The starting design was a 76-residue helical minibinder that lay with its first and third helices across the strands of its target, ribosome-associated protein Y (PSrp-1) from Bacteroidota. Every structure and binding effect described here was computed, not measured.

Target sequence: MKITVQAMGLTPHQPLEEYLDKKLNKLDTFYDKILECQVFLKVENTSEKENKTTEIILAVPGDDIVVKKTCATFEEAIDKCYDIAKKLLIKKKEKN

Starting binder: SRADREELLEGFRLSREYMQNYVKGAGERDPEAMAEAERLEREIDRLARRSKRNRARIRRHYERLASFARRVVAKA

Predicted structure:
């Protein structure tokens, strides 16, 4: 699956990029017609400890799946986005 | 179709380029990047207008990324 990462105002460490790649490529196992996966990473300018935003956009036939979470770490936000995306992909496969 | 898929992905690509250029143009006060963002906006609009199956998706994706770009600049 093609994954593009846009990090706004930061350079992701290689371990984070590897985590993204491993985690998000697992989504192919739940739905085999994902056209593209776009990931947007941003640190929110706030005093809150939970200021790491991950937004994931999956281009699928018929519509887009968009998931956004803000957490204390990017890994946590990615995990939560993954969980929601997985459920939505399974539901989409079942409607086929 | 393959053509519809390629058209959608082109709209997505143009929107990413728009976002990158807007952030640079507005955030770093780069007039060349701002001019490119404006050109890309027009190109995205032309693509959406001629799209029979992807018009709404292309426009929604553009608006999503444009909103993200404005938030990035506003916090800089």
């Amino acid at each position: 699956m093609k994954i593009t990462v846009q990090a706004m105002g930061l350079t992701p460490h290689q371990p984070l990029e590897e985590y993204l790649d491993k985690k998000l490529n697992k989504l192919d196992t739940f739905y085999d017609k994902i056209l593209e996966c776009q990931v947007f990473l941003k640190v929110e300018n706030t005093s809150e400890k939970e200021n790491k935003t991950t937004e994931i956009i999956l281009a699928v036939p018929g519509d887009d799946i968009v998931v956004k979470k803000t957490c204390a770490t990017f890994e946590e936000a990615i995990d939560k986005c993954y969980d929601i995306a997985k459920k939505l992909l399974i539901k989409k496969k079942e409607k086929n | 179709s393959r053509a519809d898929r390629e058209e959608l992905l082109e709209g997505f690509r143009l929107s990413r380029e728009y976002m990158q250029n807007y952030v640079k143009g507005a955030g770093e006060r780069d007039p060349e990047a701002m001019a490119e963002a404006e050109r890309l906006e027009r190109e995205i609009d032309r693509l959406a207008r001629r799209s029979k199956r992807n018009r709404a998706r292309i426009r929604r994706h553009y608006e999503r990324l444009a909103s993200f770009a404005r938030r990035v600049v506003a916090k800089a």

On the binder's helix 1, Arg16 formed a salt bridge with target Glu36, and Met19 lay against target Gln6, Met8 and Phe40. Helix 3 ran from the target's acidic Asp63 and Asp64, past Phe40 and Met8, to Lys42 and the loop just beyond. All substitutions below were in the binder, each candidate being built on the incumbent, the best design up to that point.

The first candidate, Leu9→Asp/Arg57→Lys, ranked worse than the start. Leu9 on helix 1 had rested against target Glu36, while Arg57 on helix 3 had paired with target Asp64 and hydrogen-bonded to the backbone of Val60 and Asp63. The variant could not be placed reliably. An acid beside Glu36 may have been repelled, and lysine offers fewer hydrogen bonds than arginine, but the effects were not separated.

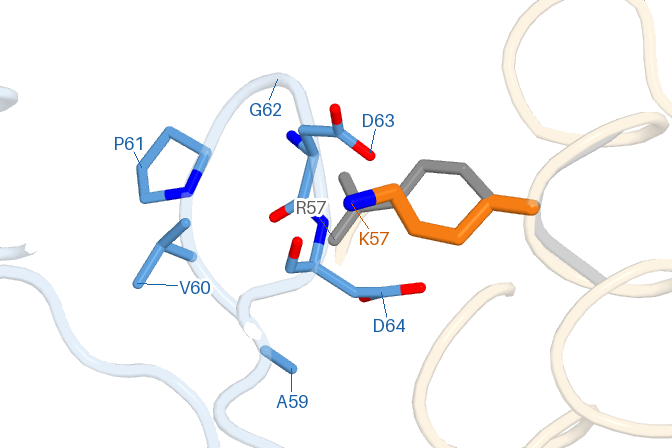
Arg57→Lys overlaid on the earlier pose near target Val60, Asp63 and Asp64, with the old side chain gray, the new one orange and target residues blue. In every panel, a dashed line is a polar contact in that particular model; the text counts only contacts that most of the models share.

Phe68→Glu weakened predicted binding. The helix 3 ring had covered target Met8, Phe40 and Lys42, and no dependable binding mode emerged without it. A charged group was probably a poor match for that largely greasy patch, even with a lysine nearby.

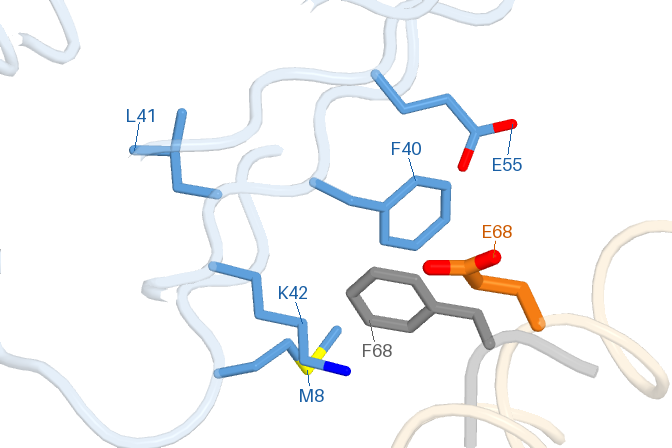
Phe68→Glu beside target Met8, Phe40 and Lys42.

Arg71→Glu scored far above the start and became the incumbent. The arginine, on helix 3, had sat close to target Lys42 and Lys68, positive against positive, whereas the glutamate formed a salt bridge with Lys42. Reversing the charge likely removed a repulsion and supplied an attraction in a single step.

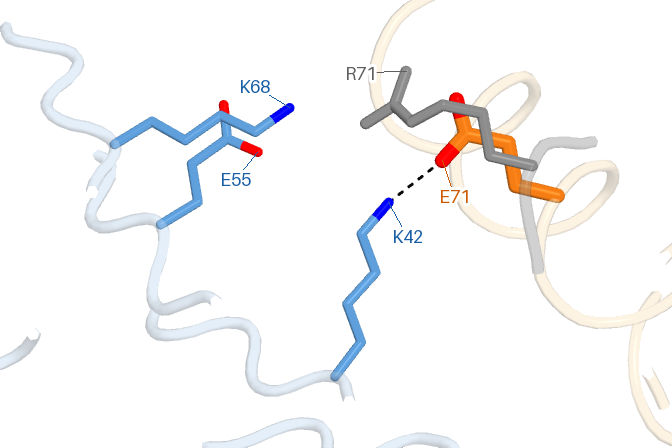
Arg71→Glu with target Lys42, Glu55 and Lys68.

With Glu71 carried forward, Leu9→Phe/Val72→Ile ranked far worse. Leu9 had touched target Leu35 and Glu36, and Val72 on helix 3 had touched target Met8. The calculation gave no trustworthy placement for this candidate. Both substitutions added bulk, so crowding is plausible, though neither can be blamed individually.

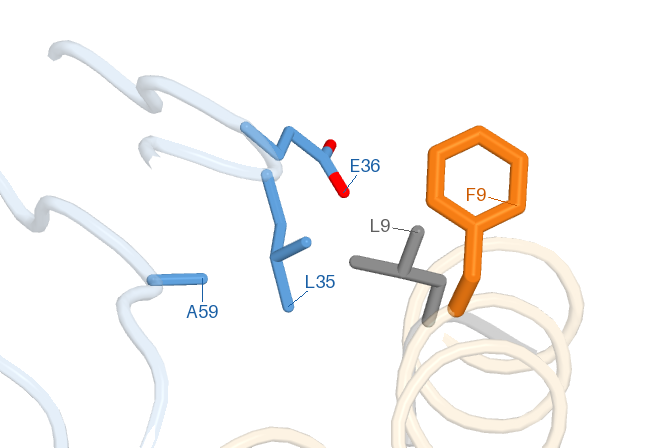
Leu9→Phe near target Leu35, Glu36 and Ala59.

Met19→Ala was strongly disfavored by the calculation. Methionine had reached target Gln6 and Phe40, but alanine made no consistent contact. One turn away, binder Arg16 also lost its hydrogen bond and packing with target Gln38, suggesting that so short a side chain loosened this stretch of helix 1.

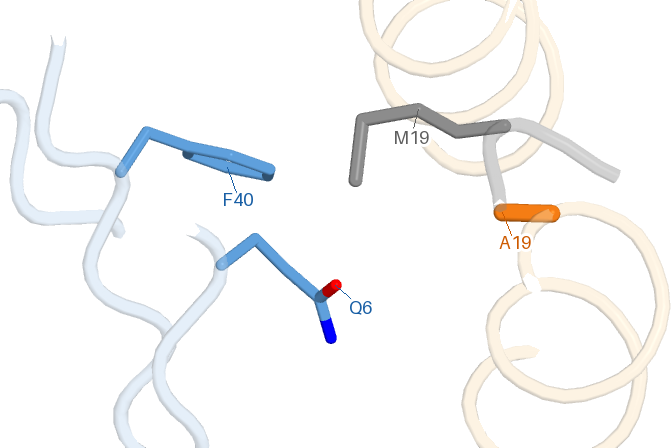
Met19→Ala opposite target Gln6 and Phe40.

Predicted binding was much weaker with Leu65→His/Phe68→Thr. Both original helix 3 residues had leaned on target Phe40, with Phe68 also covering target Met8 and Lys42. The variant's position on the target was uncertain. Making both sites more polar, and shrinking one, presumably stripped away the hydrophobic center of the interface.

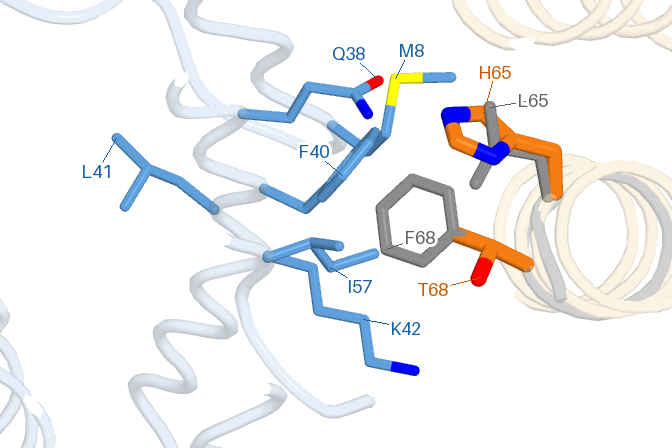
Leu65→His/Phe68→Thr overlaid on the earlier pose, with target Met8, Gln38, Phe40 and Lys42.

Leu65→Gln/Lys75→Arg ranked better, and both substitutions joined Glu71 in the incumbent. Gln65 kept leucine's contact with target Phe40 and added a hydrogen bond to target Gln6. Near the end of helix 3, Lys75 had touched target Asn45; Arg75 instead lay on target Met8 and hydrogen-bonded to the backbone of Val43, despite sitting near the positive Lys42. Binder Phe68 gained contact with target Gln6 and Ala7, while binder Arg16 let go of target Gln38. Either new hydrogen bond could have helped, so the credit belongs to the pair.

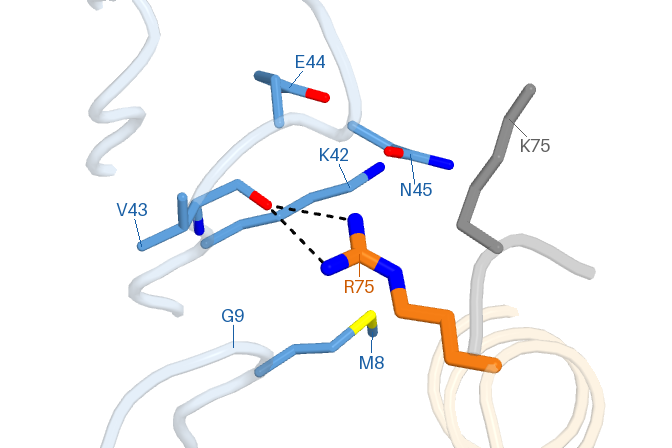
Lys75→Arg among target Met8, Lys42, Val43 and Asn45.

Gln65→Glu scored below the new incumbent. Glutamate hydrogen-bonded to target Gln6 and Gln38 but no longer packed against Phe40. Leucine and glutamine had both touched that ring, and the added hydrogen bond probably could not repay the lost packing and the cost of partly burying a charge.

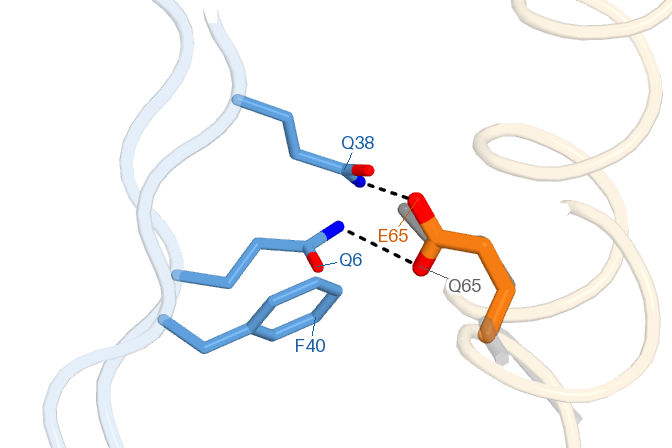
Gln65→Glu with target Gln6, Gln38 and Phe40.

Arg5→Gln left predicted binding essentially unchanged, and arginine stayed. Both side chains, near the beginning of helix 1, rested on target Leu35, so the charge appeared to matter little there.

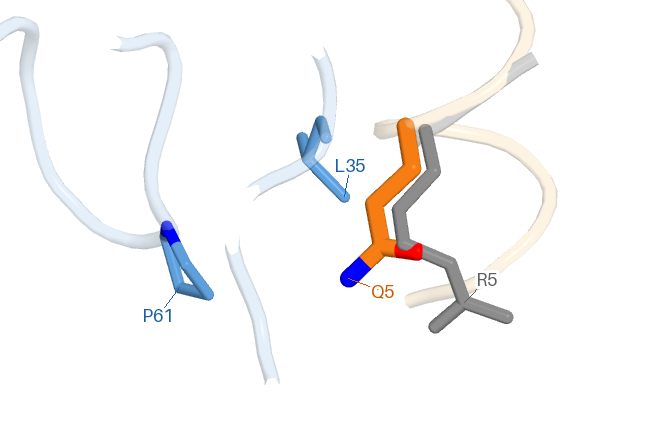
Arg5→Gln next to target Leu35 and Pro61.

The candidate with Phe68→Ile ranked far worse. In the incumbent, the ring spanned target Gln6, Ala7, Met8 and Phe40; with isoleucine, no reliable complex was predicted. Hydrophobicity alone was apparently not enough, perhaps because a smaller, branched side chain cannot cover a strand surface the way a flat ring does.

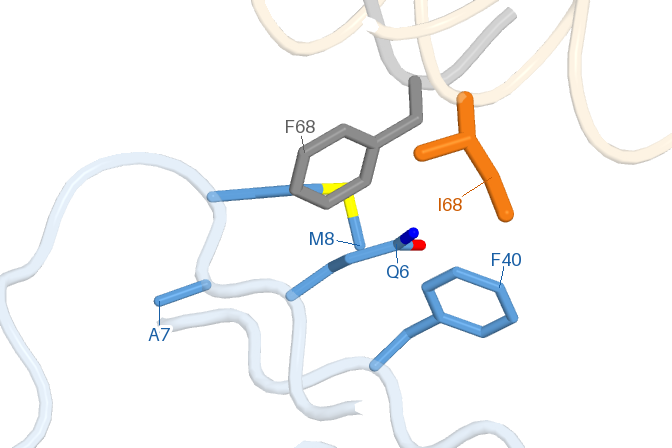
Phe68→Ile facing target Gln6, Ala7, Met8 and Phe40.

Glu71→Phe made predicted binding much weaker. Phenylalanine kept the contact with target Met8 and lay against Lys42, but the salt bridge to that lysine was gone. Together with the earlier arginine result, this suggested that position 71 benefited from a negative charge itself, beyond the removal of a positive one.

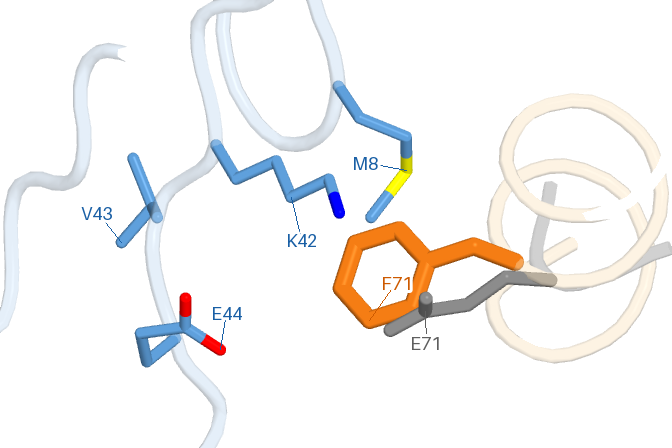
Glu71→Phe beside target Met8 and Lys42.

The calculation strongly disfavored Arg57→His/His61→Asp. Arg57 had formed salt bridges with target Asp63 and Asp64 and bonded to the Val60 backbone, whereas histidine only touched and hydrogen-bonded to Asp64. A turn along helix 3, Asp61 retained the hydrogen bond to target Gln38 but lost the packing against it. Binder Gln65 also lost its bond to target Gln6, although binder Arg64 picked up a salt bridge to target Asp64. Together the substitutions made the binder more negative opposite an acidic patch, a likely reason for the drop.

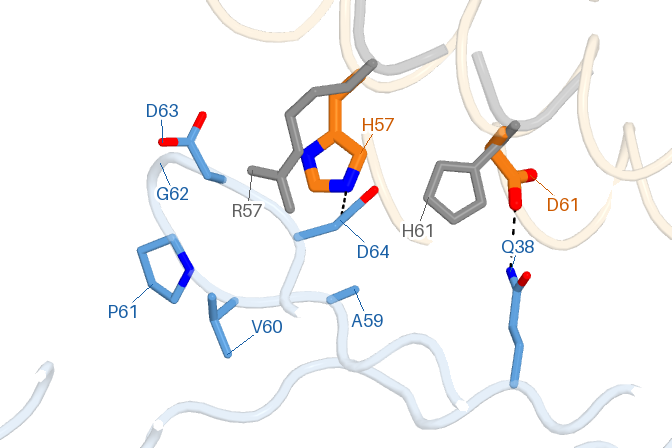
Arg57→His/His61→Asp with target Gln38, Val60, Asp63 and Asp64.

With Phe12→Ile, predicted binding was much stronger, and this candidate became the incumbent. The helix 1 phenylalanine had pressed on target Glu36 and Ala59, while isoleucine merely grazed those residues and Gln38. These local contacts do not explain the gain. The smaller side chain may have let helix 3 settle differently: binder Arg64 gained a salt bridge with target Glu55, binder His61 met target Asp64, and binder Arg57 traded its salt bridge with target Asp63 for a backbone hydrogen bond.

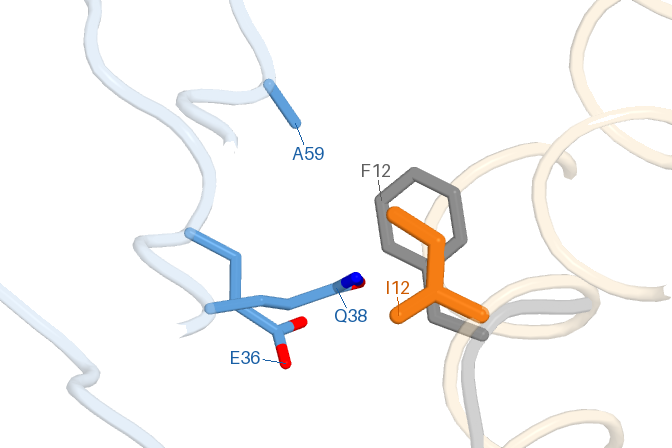
Phe12→Ile near target Glu36, Gln38 and Ala59.

Leu8→Tyr scored far below that incumbent. The helix 1 leucine had only brushed target Leu35 and Ala59, while tyrosine packed against target Ala59 and Asp64 and hydrogen-bonded to the latter. However, binder His61 lost its contact with that aspartate, and binder Arg57 shifted a backbone hydrogen bond from target Asp63 to Gly62. The tyrosine may have gained its contacts at the expense of helix 3.

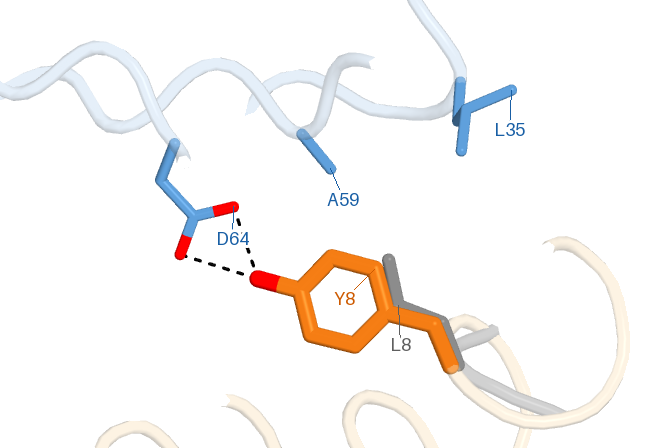
Leu8→Tyr with target Leu35, Ala59 and Asp64.

Met19→His ranked about level with the incumbent and was not carried forward. Methionine had packed against target Gln6, which histidine scarcely reached, and binder Arg57 regained its salt bridge with target Asp63. Given the alanine result on an earlier incumbent, side-chain size may have mattered more here than any particular contact.

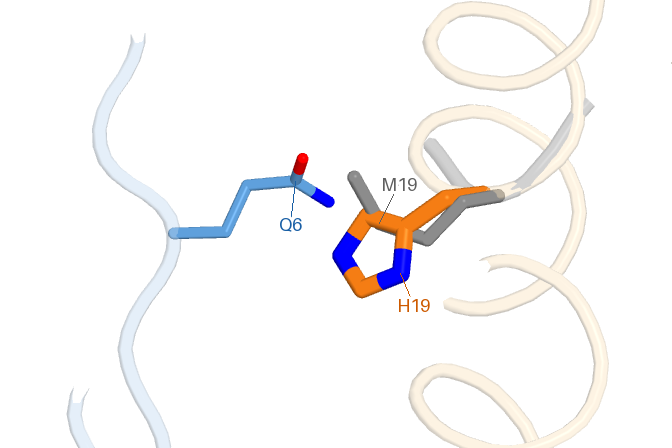
Met19→His opposite target Gln6.

Arg75→Leu was disfavored by the calculation. Leucine preserved the contact with target Met8 and removed the like charge near Lys42, but it could not hydrogen-bond to the Val43 backbone. That bond seemed to be worth more than the repulsion cost.

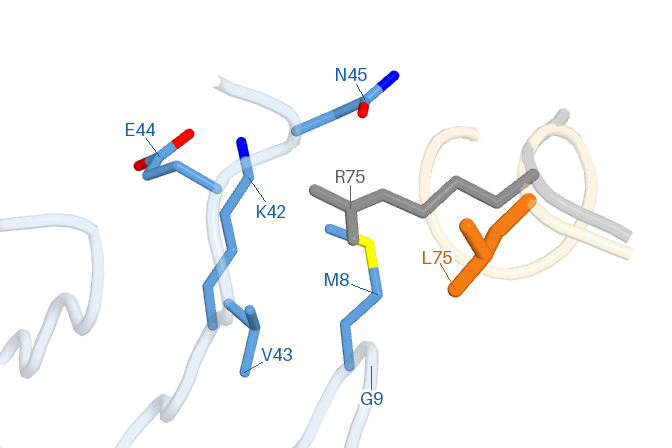
Arg75→Leu alongside target Met8, Lys42 and Val43.

The best design overall carried Phe12→Ile/Leu65→Gln/Arg71→Glu/Lys75→Arg. It ranked far better than the start, and its interface was predicted with confidence.

Final binder: SRADREELLEGIRLSREYMQNYVKGAGERDPEAMAEAERLEREIDRLARRSKRNRARIRRHYERQASFAREVVARA

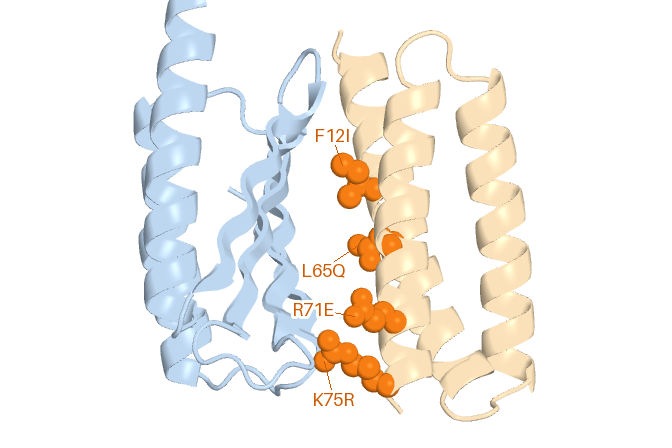
The whole final complex, with the target pale blue, the binder pale orange and the substituted Ile12, Gln65, Glu71 and Arg75 side chains as orange spheres.

Against this target, the predictions favored an interface carried mainly by helix 3. At its center they preferred phenylalanine at binder position 68, over target Met8 and Phe40, and a neutral glutamine at 65 that could touch Phe40 while bonding to target Gln6. On either side they favored well-matched polar partners: glutamate at 71 for target Lys42, arginine at 75 for the target's Val43 backbone, and Arg57 with His61 facing target Asp63 and Asp64, though those two binder positions were never changed alone. On helix 1, they preferred isoleucine to phenylalanine at 12 and a sizable side chain at 19, while position 5 accepted arginine or glutamine.

The calculations argued against acids at 65 or 68, losing the ring at 68, positive or hydrophobic residues at 71, a more negative surface opposite the target's aspartates, and bulky aromatics at 8 or 12, even where these made more contact.